Reshaping a nanobody against a bacterial DUF433 domain-containing protein

Target sequence: MNDWSSCPAVERDPEKVSGAWVFRGTRVPVSALFENLEDGAQLSDFVNWFPGVTLQQARAVLEHAAHTLEAA

Starting nanobody, numbered sequentially along its chain: QVQLQESGGGLVQAGGSLRLSCTASGRISSSYAMGWFRQAPGKDREFVAAIVWASDYTDNAGSVKGRFTISRDNAKNTVYLQMNSLKPEDTAVYYCAAGRIAKSLSGGEVDYWGQGTQVTVSS

Backbone model:
Amino acid sequence: MNDWSSCPAVERDPEKVSGAWVFRGTRVPVSALFENLEDGAQLSDFVNWFPGVTLQQARAVLEHAAHTLEAA
Amino acid sequence: QVQLQESGGGLVQAGGSLRLSCTASGRISSSYAMGWFRQAPGKDREFVAAIVWASDYTDNAGSVKGRFTISRDNAKNTVYLQMNSLKPEDTAVYYCAAGRIAKSLSGGEVDYWGQGTQVTVSS
């Protein structure tokens, strides 16, 4: 199970997107980043399309996901 | 399958206003944009405006910038196009469209189309 609780760029709230992990300070699900990257978007495109998400936050999410894979 | 249903088209005098609505029959993913294209007789279908379903980002074609405003109501699964200061050259069939953001903006691949609603601007 991917533990997002240690990632500073994200949060969850039962009142936001049914408790899904979102970028801190937004209602943007973390999954949207991965879906857009899968569709060929650049990180700069993503943060342009989702105001309130910063490039730093998007990078932190990617870094967290990569480290989680290492911490088996 | 998502089905898109447009409404609000009609006949209006130049300088007037119309509001188009498009309601989706299914859930729209946070990686989607919804928007409008239009096609005038004898012309290619052209982009009008789009809104990212899960954010406030919008994009408008230059020809309608400042006159048309796109908005959304996620609870009603609906996107709106407020068209002000209408001109005869805005006469077209307006199509609701939905597609993945990275593929659909700027004339890319659109996953779902509505059947279209006629807008006619007289004089």
């Amino acid at each position: 199970m991917n533990d997002w609780s240690s990632c500073p760029a994200v949060e969850r709230d039962p009142e936001k997107v049914s408790g899904a992990w979102v970028f801190r300070g937004t209602r943007v699900p973390v999954s949207a980043l991965f879906e857009n990257l899968e569709d060929g978007a650049q990180l700069s495109d993503f943060v342009n399309w989702f105001p309130g998400v910063t490039l730093q936050q998007a990078r932190a999410v990617l870094e967290h996901a990569a480290h989680t894979l290492e911490a088996a | 399958q998502v089905q898109l249903q447009e409404s609000g088209g009609g006949l209006v005098q130049a300088g007037g206003s119309l509001r188009l609505s498009c309601t989706a029959s299914g859930r729209i993913s946070s990686s989607y944009a919804m928007g409008w294209f239009r096609q005038a007789p004898g012309k290619d279908r052209e982009f009008v405006a789009a809104i990212v379903w899960a954010s406030d980002y919008t994009d408008n074609a230059g020809s309608v910038k400042g006159r048309f405003t796109i908005s959304r109501d996620n609870a009603k699964n609906t996107v709106y196009l407020q068209m002000n200061s209408l001109k005869p050259e805005d006469t077209a069939v307006y199509y609701c469209a939905a597609g993945r953001i990275a593929k659909s903006l700027s004339g890319g691949e659109v996953d779902y189309w509505g059947q279209g609603t006629q807008v006619t601007v007289s004089s």

Every structure and every change in binding described here is a computed prediction, not a measurement.

1. What happens when the nanobody has phenylalanine in place of Ala54, glycine in place of Ala102 and serine in place of Lys103? Computed binding goes down. Positions 102 and 103 both lose the target's Asp39, Gly102 only brushes its Trp49, and Phe54 adds little. New polar contacts from the nanobody's first binding loop, CDR1, apparently cannot compensate, so the starting sequence remains the working design.

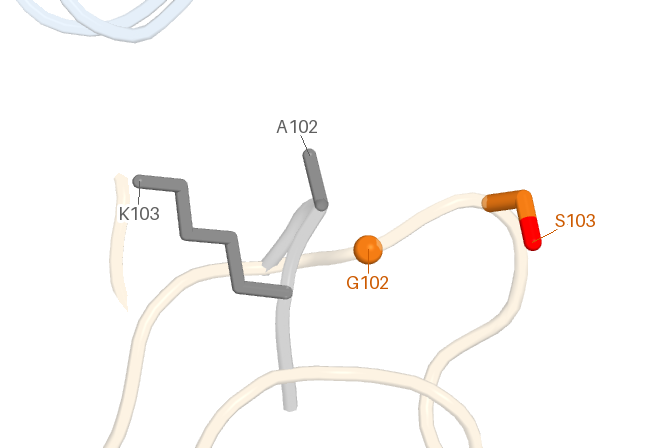
Glycine in place of Ala102 and serine in place of Lys103, with the old binder overlaid on the new pose (old side chains gray, new ones orange and target residues, wherever drawn, blue). In every panel, a dashed line is a polar contact in that particular model; the text goes by what most predictions agree on, which may be fewer bonds.

2. How about asparagine in place of Ser31, valine in place of Ile101 and arginine in place of Ser106? This variant is predicted to strengthen binding. Ser106 has no lasting partner, whereas the long, positive Arg106 reaches the target to form a salt bridge with Asp45, hydrogen-bond to the Gly40 backbone and lie against Trp49. Asn31 still touches target Glu35, without serine's hydrogen bond, and Val101 keeps target Trp49 and Phe50. Arginine's reach may help, but its effect is not isolated. All three mutations enter the working design.

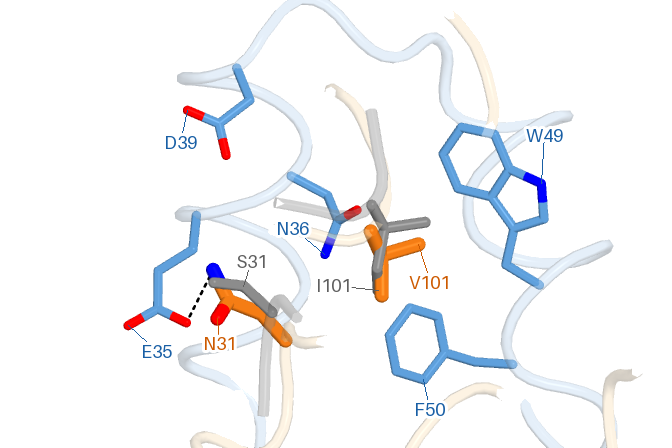
Asparagine in place of Ser31 and valine in place of Ile101, near target Glu35, Trp49 and Phe50.

3. What do serine in place of Asn31, lysine in place of Tyr57 and isoleucine in place of Val101 do? They are predicted to weaken binding greatly and are dropped. Two restore starting residues, while Lys57 loses tyrosine's contact with target Asn48. Ser31 gains a hydrogen bond to target Asp39, but the nanobody's Arg100 loses its salt bridge there. A flexible lysine may brace the interface less well than a ring.

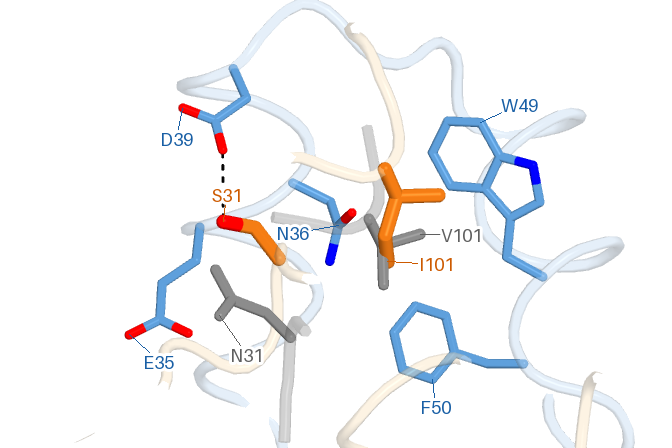
Serine in place of Asn31 and isoleucine in place of Val101, near target Glu35, Asp39 and Trp49.

4. What follows from methionine in place of Tyr57 and tryptophan in place of Val101? The variant is expected to be a far weaker binder, and it cannot be placed reliably on the target. Both original residues touch target Trp49, so removing one ring and adding a bulkier one nearby may spoil that fit.

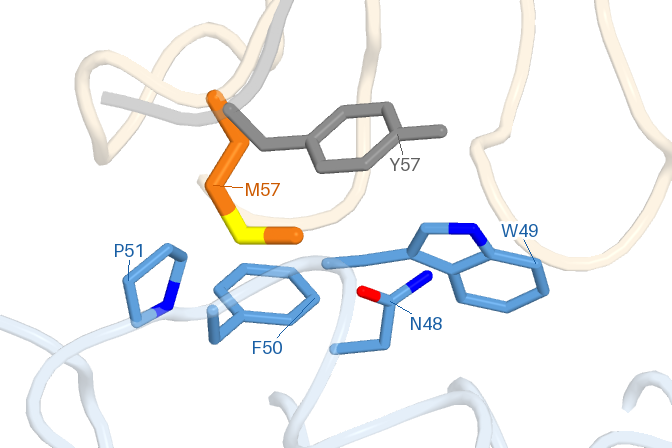
Methionine in place of Tyr57, overlaid on the earlier pose beside target Asn48, Trp49 and Pro51.

5. How does the nanobody fare with glycine in place of Ser29 and valine in place of Arg100? Computed binding goes down sharply. Val100 still touches target Asp39 but has no charge for a salt bridge. Gly29 gives up a faint contact with target Glu35, and the nanobody's Val101 slips off target Phe50. Neither mutation is kept.

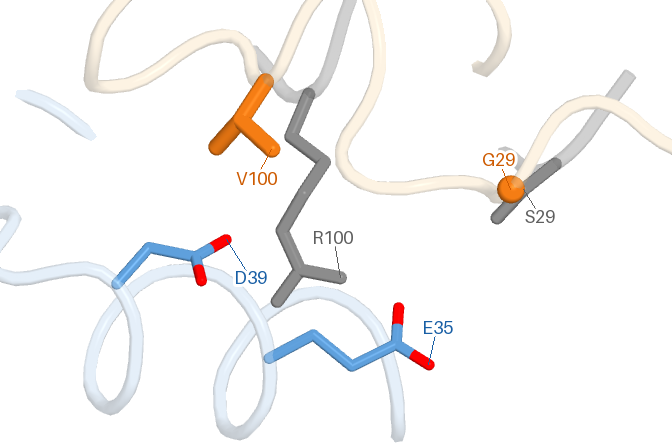
Valine in place of Arg100 and glycine in place of Ser29, with target Glu35 and Asp39.

6. What about glycine in place of Ser30 and threonine in place of Ser55? This is expected to be a stronger binder, and it becomes the working design. Thr55, with its extra methyl group, reaches target Pro51 while keeping the Phe50 contact and the hydrogen bond to the Trp49 backbone. Gly30 eases off target Pro29, and the nanobody's Asn31 and Ala54 now meet target Ala32 and Val28, respectively. Together, the mutations may let the loops settle closer.

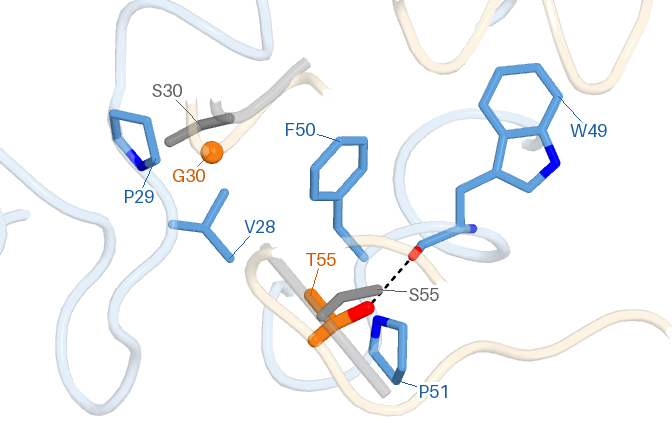
Threonine in place of Ser55 and glycine in place of Ser30, near target Pro29, Trp49 and Pro51.

7. What comes of serine in place of Gly30, threonine in place of Tyr57 and phenylalanine in place of Val101? Predicted binding falls steeply, and the variant is set aside with its position uncertain. Threonine may be too short to span the target's Asn48, Trp49 and Pro51 as tyrosine does, and phenylalanine may crowd Trp49 and Phe50.

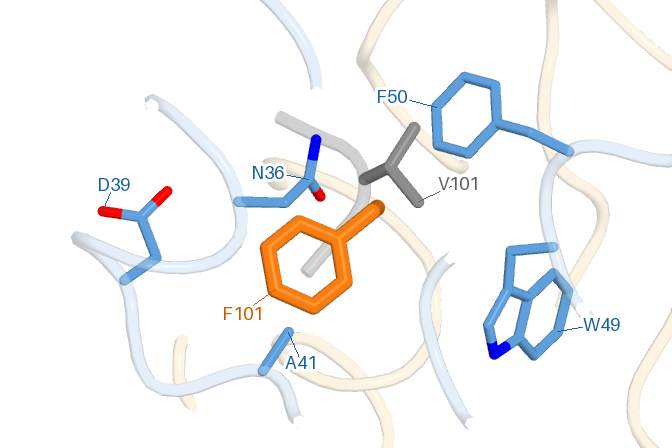
Phenylalanine in place of Val101, near target Asn36, Trp49 and Phe50.

8. How do aspartate in place of Gly30, leucine in place of Tyr57 and phenylalanine in place of Arg100 compare? They are predicted to weaken binding severely. The new contacts cannot be trusted, but the variant lacks both the ring that meets target Trp49 and the charge that pairs with target Asp39.

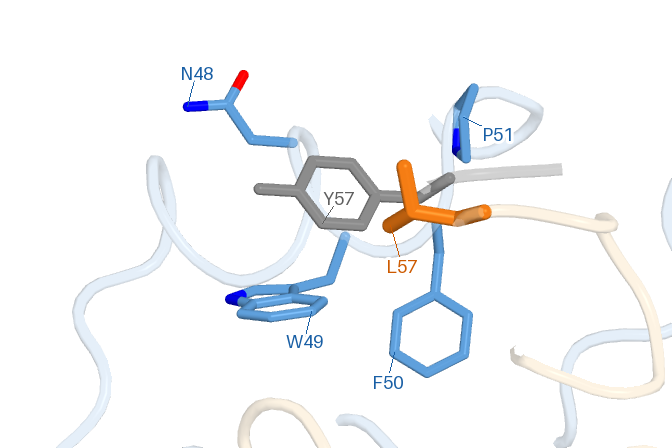
Leucine in place of Tyr57, beside target Asn48, Trp49 and Pro51.

9. And histidine in place of Ser29, isoleucine in place of Val52 and asparagine in place of Arg100? Computed binding goes far down, with no dependable model of the complex. Neutral asparagine cannot reproduce the salt bridge to target Asp39, and isoleucine may be too large where Val52 meets target Phe50.

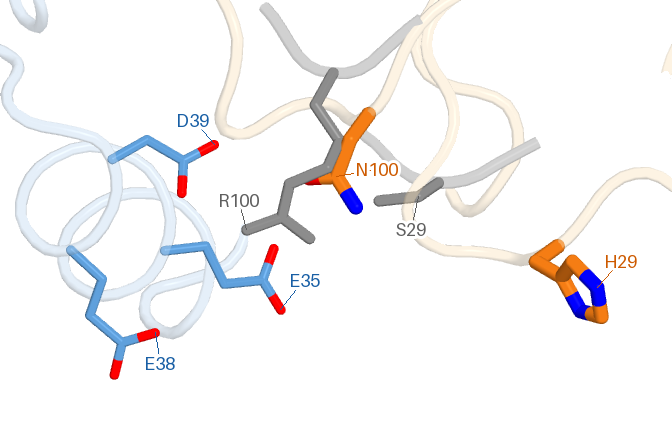
Asparagine in place of Arg100 and histidine in place of Ser29, with target Glu35, Glu38 and Asp39.

10. What if the third binding loop, CDR3, has glycine in place of Arg100, asparagine in place of Lys103 and tryptophan in place of Arg106? A much weaker binder is expected, and its placement is unresolved. These mutations strip the positive side chains facing the target's Asp39 and Gly40, probably removing attraction to an acidic surface.

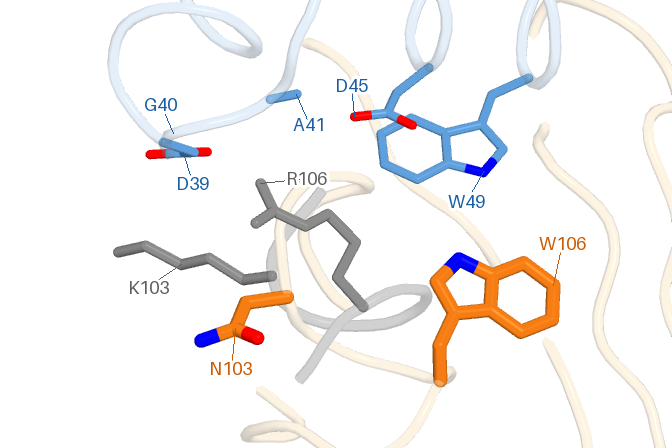
Tryptophan in place of Arg106 and asparagine in place of Lys103, overlaid on the earlier pose near target Asp39, Gly40 and Trp49.

11. What is the effect of serine in place of Gly30, tyrosine in place of Ala54 and histidine in place of Tyr57? Modelled binding drops a long way. Tyr54 trades alanine's contact with target Val28 for a glancing one with target Arg27, and the nanobody's Asn31 loses a hydrogen bond to target Asn36. Yet Ser30 regains target Pro29, and His57 keeps target Trp49 and Pro51 while hydrogen-bonding to the Asn48 backbone. The contacts do not fully explain so large a loss.

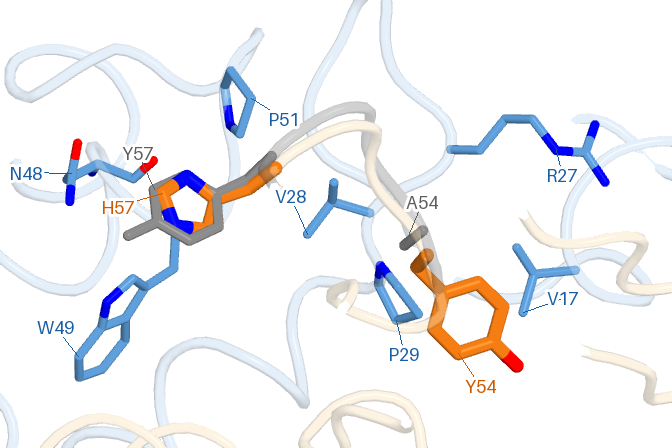
Histidine in place of Tyr57 and tyrosine in place of Ala54, near target Arg27, Val28, Asn48 and Trp49.

12. Do glycine in place of Ser29, isoleucine in place of Val52 and isoleucine in place of Val101 matter? They are predicted to weaken binding greatly, leaving no clear bound arrangement. Both valines touch target Phe50, so enlarging them together might crowd it. Ile101 fits in the starting design, however, so its size alone is an unlikely explanation.

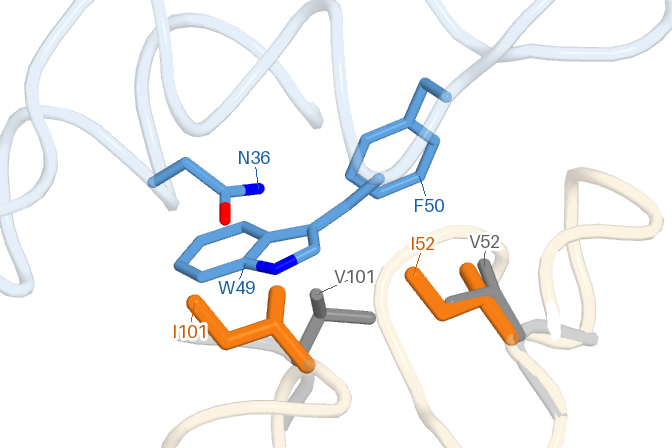
Isoleucine in place of both Val101 and Val52, overlaid on the earlier pose with target Asn36, Trp49 and Phe50.

13. How does binding respond to serine in place of Tyr57 and phenylalanine in place of Leu105? It is computed to go down heavily, and the geometry becomes doubtful. Both original side chains rest against target Trp49, where serine may leave a gap and rigid phenylalanine may fit poorly.

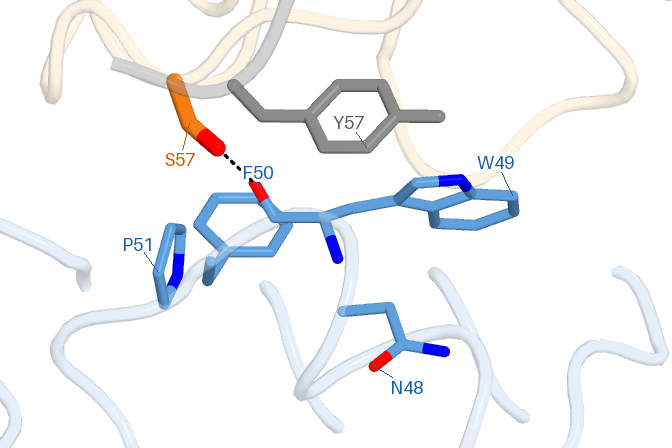
Serine in place of Tyr57, beside target Asn48, Trp49, Phe50 and Pro51.

14. What about lysine in place of Gly30, tyrosine in place of Arg100 and isoleucine in place of Lys103? This variant is expected to be a far weaker binder, with no settled position. Target Asp39 loses its positive neighbours in CDR3, and a lysine in another loop apparently cannot stand in for them.

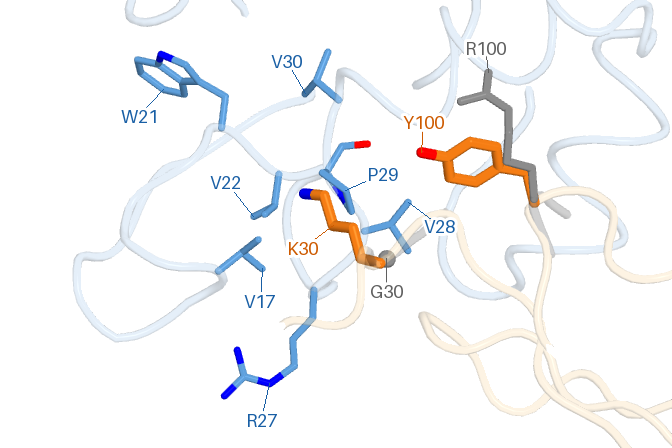
Tyrosine in place of Arg100 and lysine in place of Gly30, overlaid on the earlier pose with target Arg27, Val28 and Pro29.

15. Where do asparagine in place of Gly30, asparagine in place of Arg100 and valine in place of Ala102 lead? Predicted binding is much weaker, and the new contacts are uncertain. The charge for Arg100's salt bridge is gone, and valine may crowd the spot where the small alanine meets target Asn36 and Trp49.

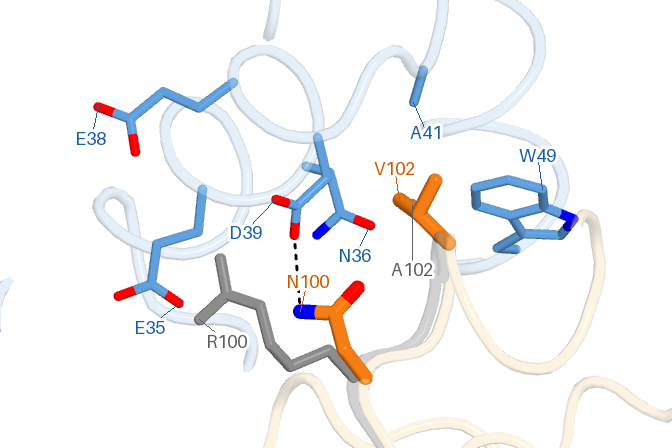
Valine in place of Ala102 and asparagine in place of Arg100, near target Asn36, Asp39 and Trp49.

16. What happens with isoleucine in place of Val101 and asparagine in place of Leu105? Computed binding goes down markedly, and no trustworthy complex emerges. Polar asparagine is probably a poor substitute for leucine against the ring of target Trp49, though the isoleucine may also contribute.

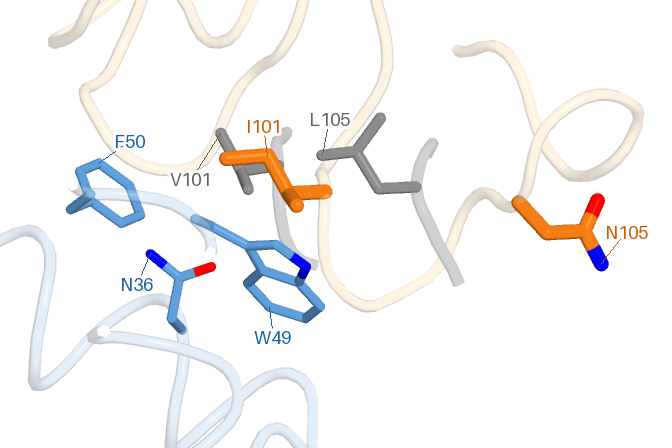
Isoleucine in place of Val101 and asparagine in place of Leu105, with target Asn36, Trp49 and Phe50.

17. How about asparagine in place of Thr55, histidine in place of Tyr57 and glycine in place of Arg100? The combination is predicted to weaken binding greatly. Its structure is unreliable, but it alters the nanobody's partners for target Trp49, Pro51 and Asp39, plausibly disturbing the aromatic and acidic patches at once. Variant 6 is still the working design.

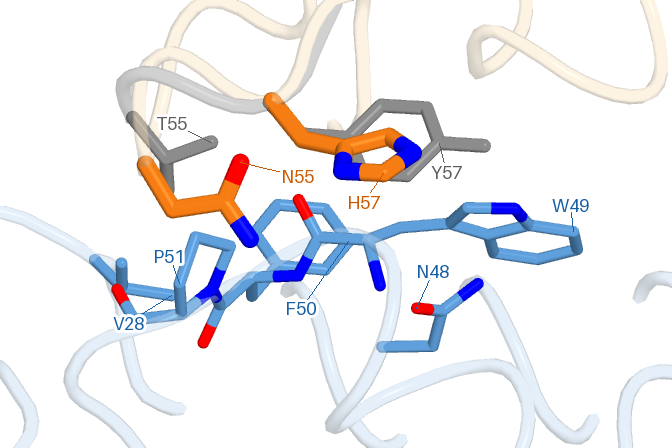
Asparagine in place of Thr55 and histidine in place of Tyr57, overlaid on the earlier pose near target Asn48, Trp49 and Pro51.

18. What do serine in place of Thr55, arginine in place of Lys103 and phenylalanine in place of Ser104 do? Computed binding goes up, and all three join the working design. Where lysine simply touches target Asp39, Arg103 adds a salt bridge, a pairing suited to arginine's flat, charged tip. Ser55 keeps threonine's contacts, including target Pro51, so the methyl group seems dispensable. Phe104 finds no consistent partner, and the nanobody's Ala102 loses target Asn36. The salt bridge is a plausible contributor, though no variant tests it alone.

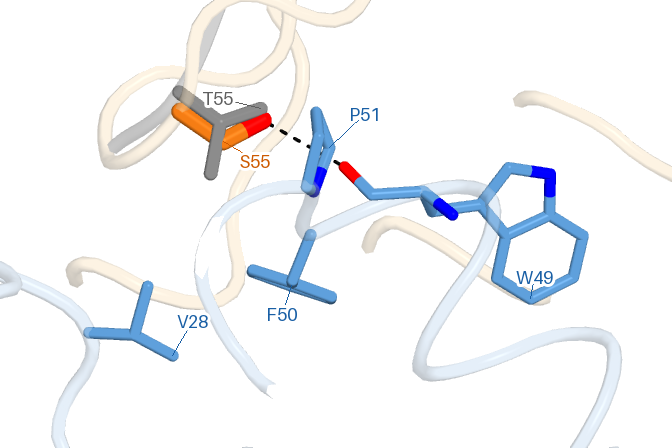
Serine in place of Thr55, with target Val28, Trp49, Phe50 and Pro51.

19. What results from serine in place of Tyr57, leucine in place of Arg100 and phenylalanine in place of Arg103? A far weaker binder is expected, with no credible placement, and the mutations are discarded. The hydrophobic replacements cannot form salt bridges with target Glu38 or Asp39, and serine probably leaves target Trp49 less covered.

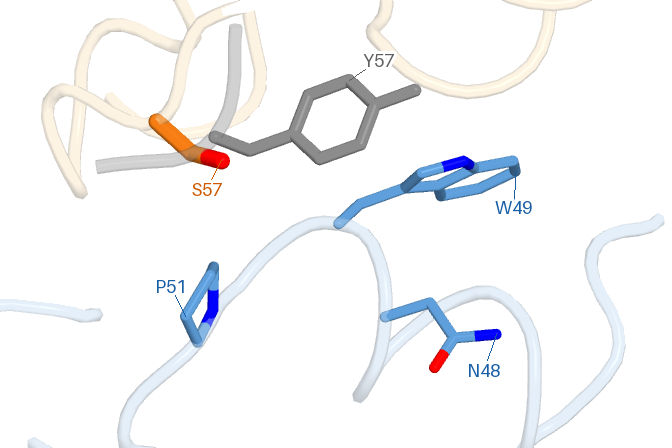
Serine in place of Tyr57, beside target Asn48, Trp49 and Pro51.

The best design overall is variant 18: QVQLQESGGGLVQAGGSLRLSCTASGRISGNYAMGWFRQAPGKDREFVAAIVWASDYTDNAGSVKGRFTISRDNAKNTVYLQMNSLKPEDTAVYYCAAGRVARFLRGGEVDYWGQGTQVTVSS

It differs from the start at Gly30, Asn31, Val101, Arg103, Phe104 and Arg106. It is predicted to bind far more strongly, and its interface is modelled with confidence.

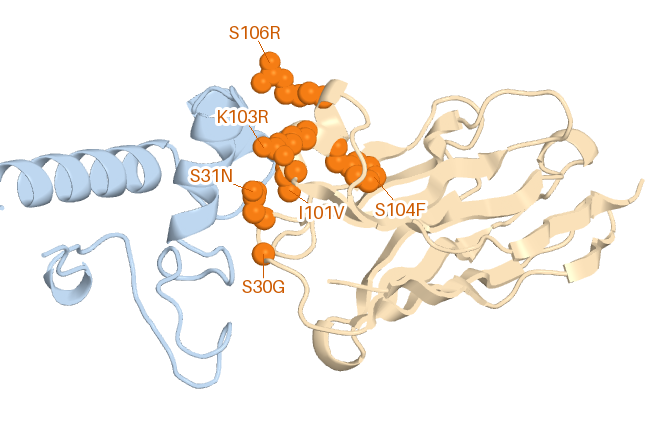
The final complex, with the target pale blue, the nanobody pale orange and side chains that differ from the start as orange spheres.

The predictions favor a binder that surrounds the target's Trp49, Phe50 and Pro51 with closely fitted side chains. On the nanobody, that means tyrosine at 57, modest hydrophobic residues at 52, 101, 102 and 105, and serine or threonine at 55 to hydrogen-bond to the target backbone. They also favor arginines at 100 and 103 against the acidic patch of target Glu38 and Asp39, with another at 106 reaching target Gly40 and Trp49. At the edge, the preferred designs keep positions 30 and 54 small and place Asn31 beside target Glu35.

The changes to avoid are replacing the nanobody's Tyr57 or Arg100, since every variant that does so is predicted to bind far more weakly. Aromatic bulk at 101 and replacing Leu105 also look unfavorable. Because every variant combines mutations, these preferences for individual positions remain inferences.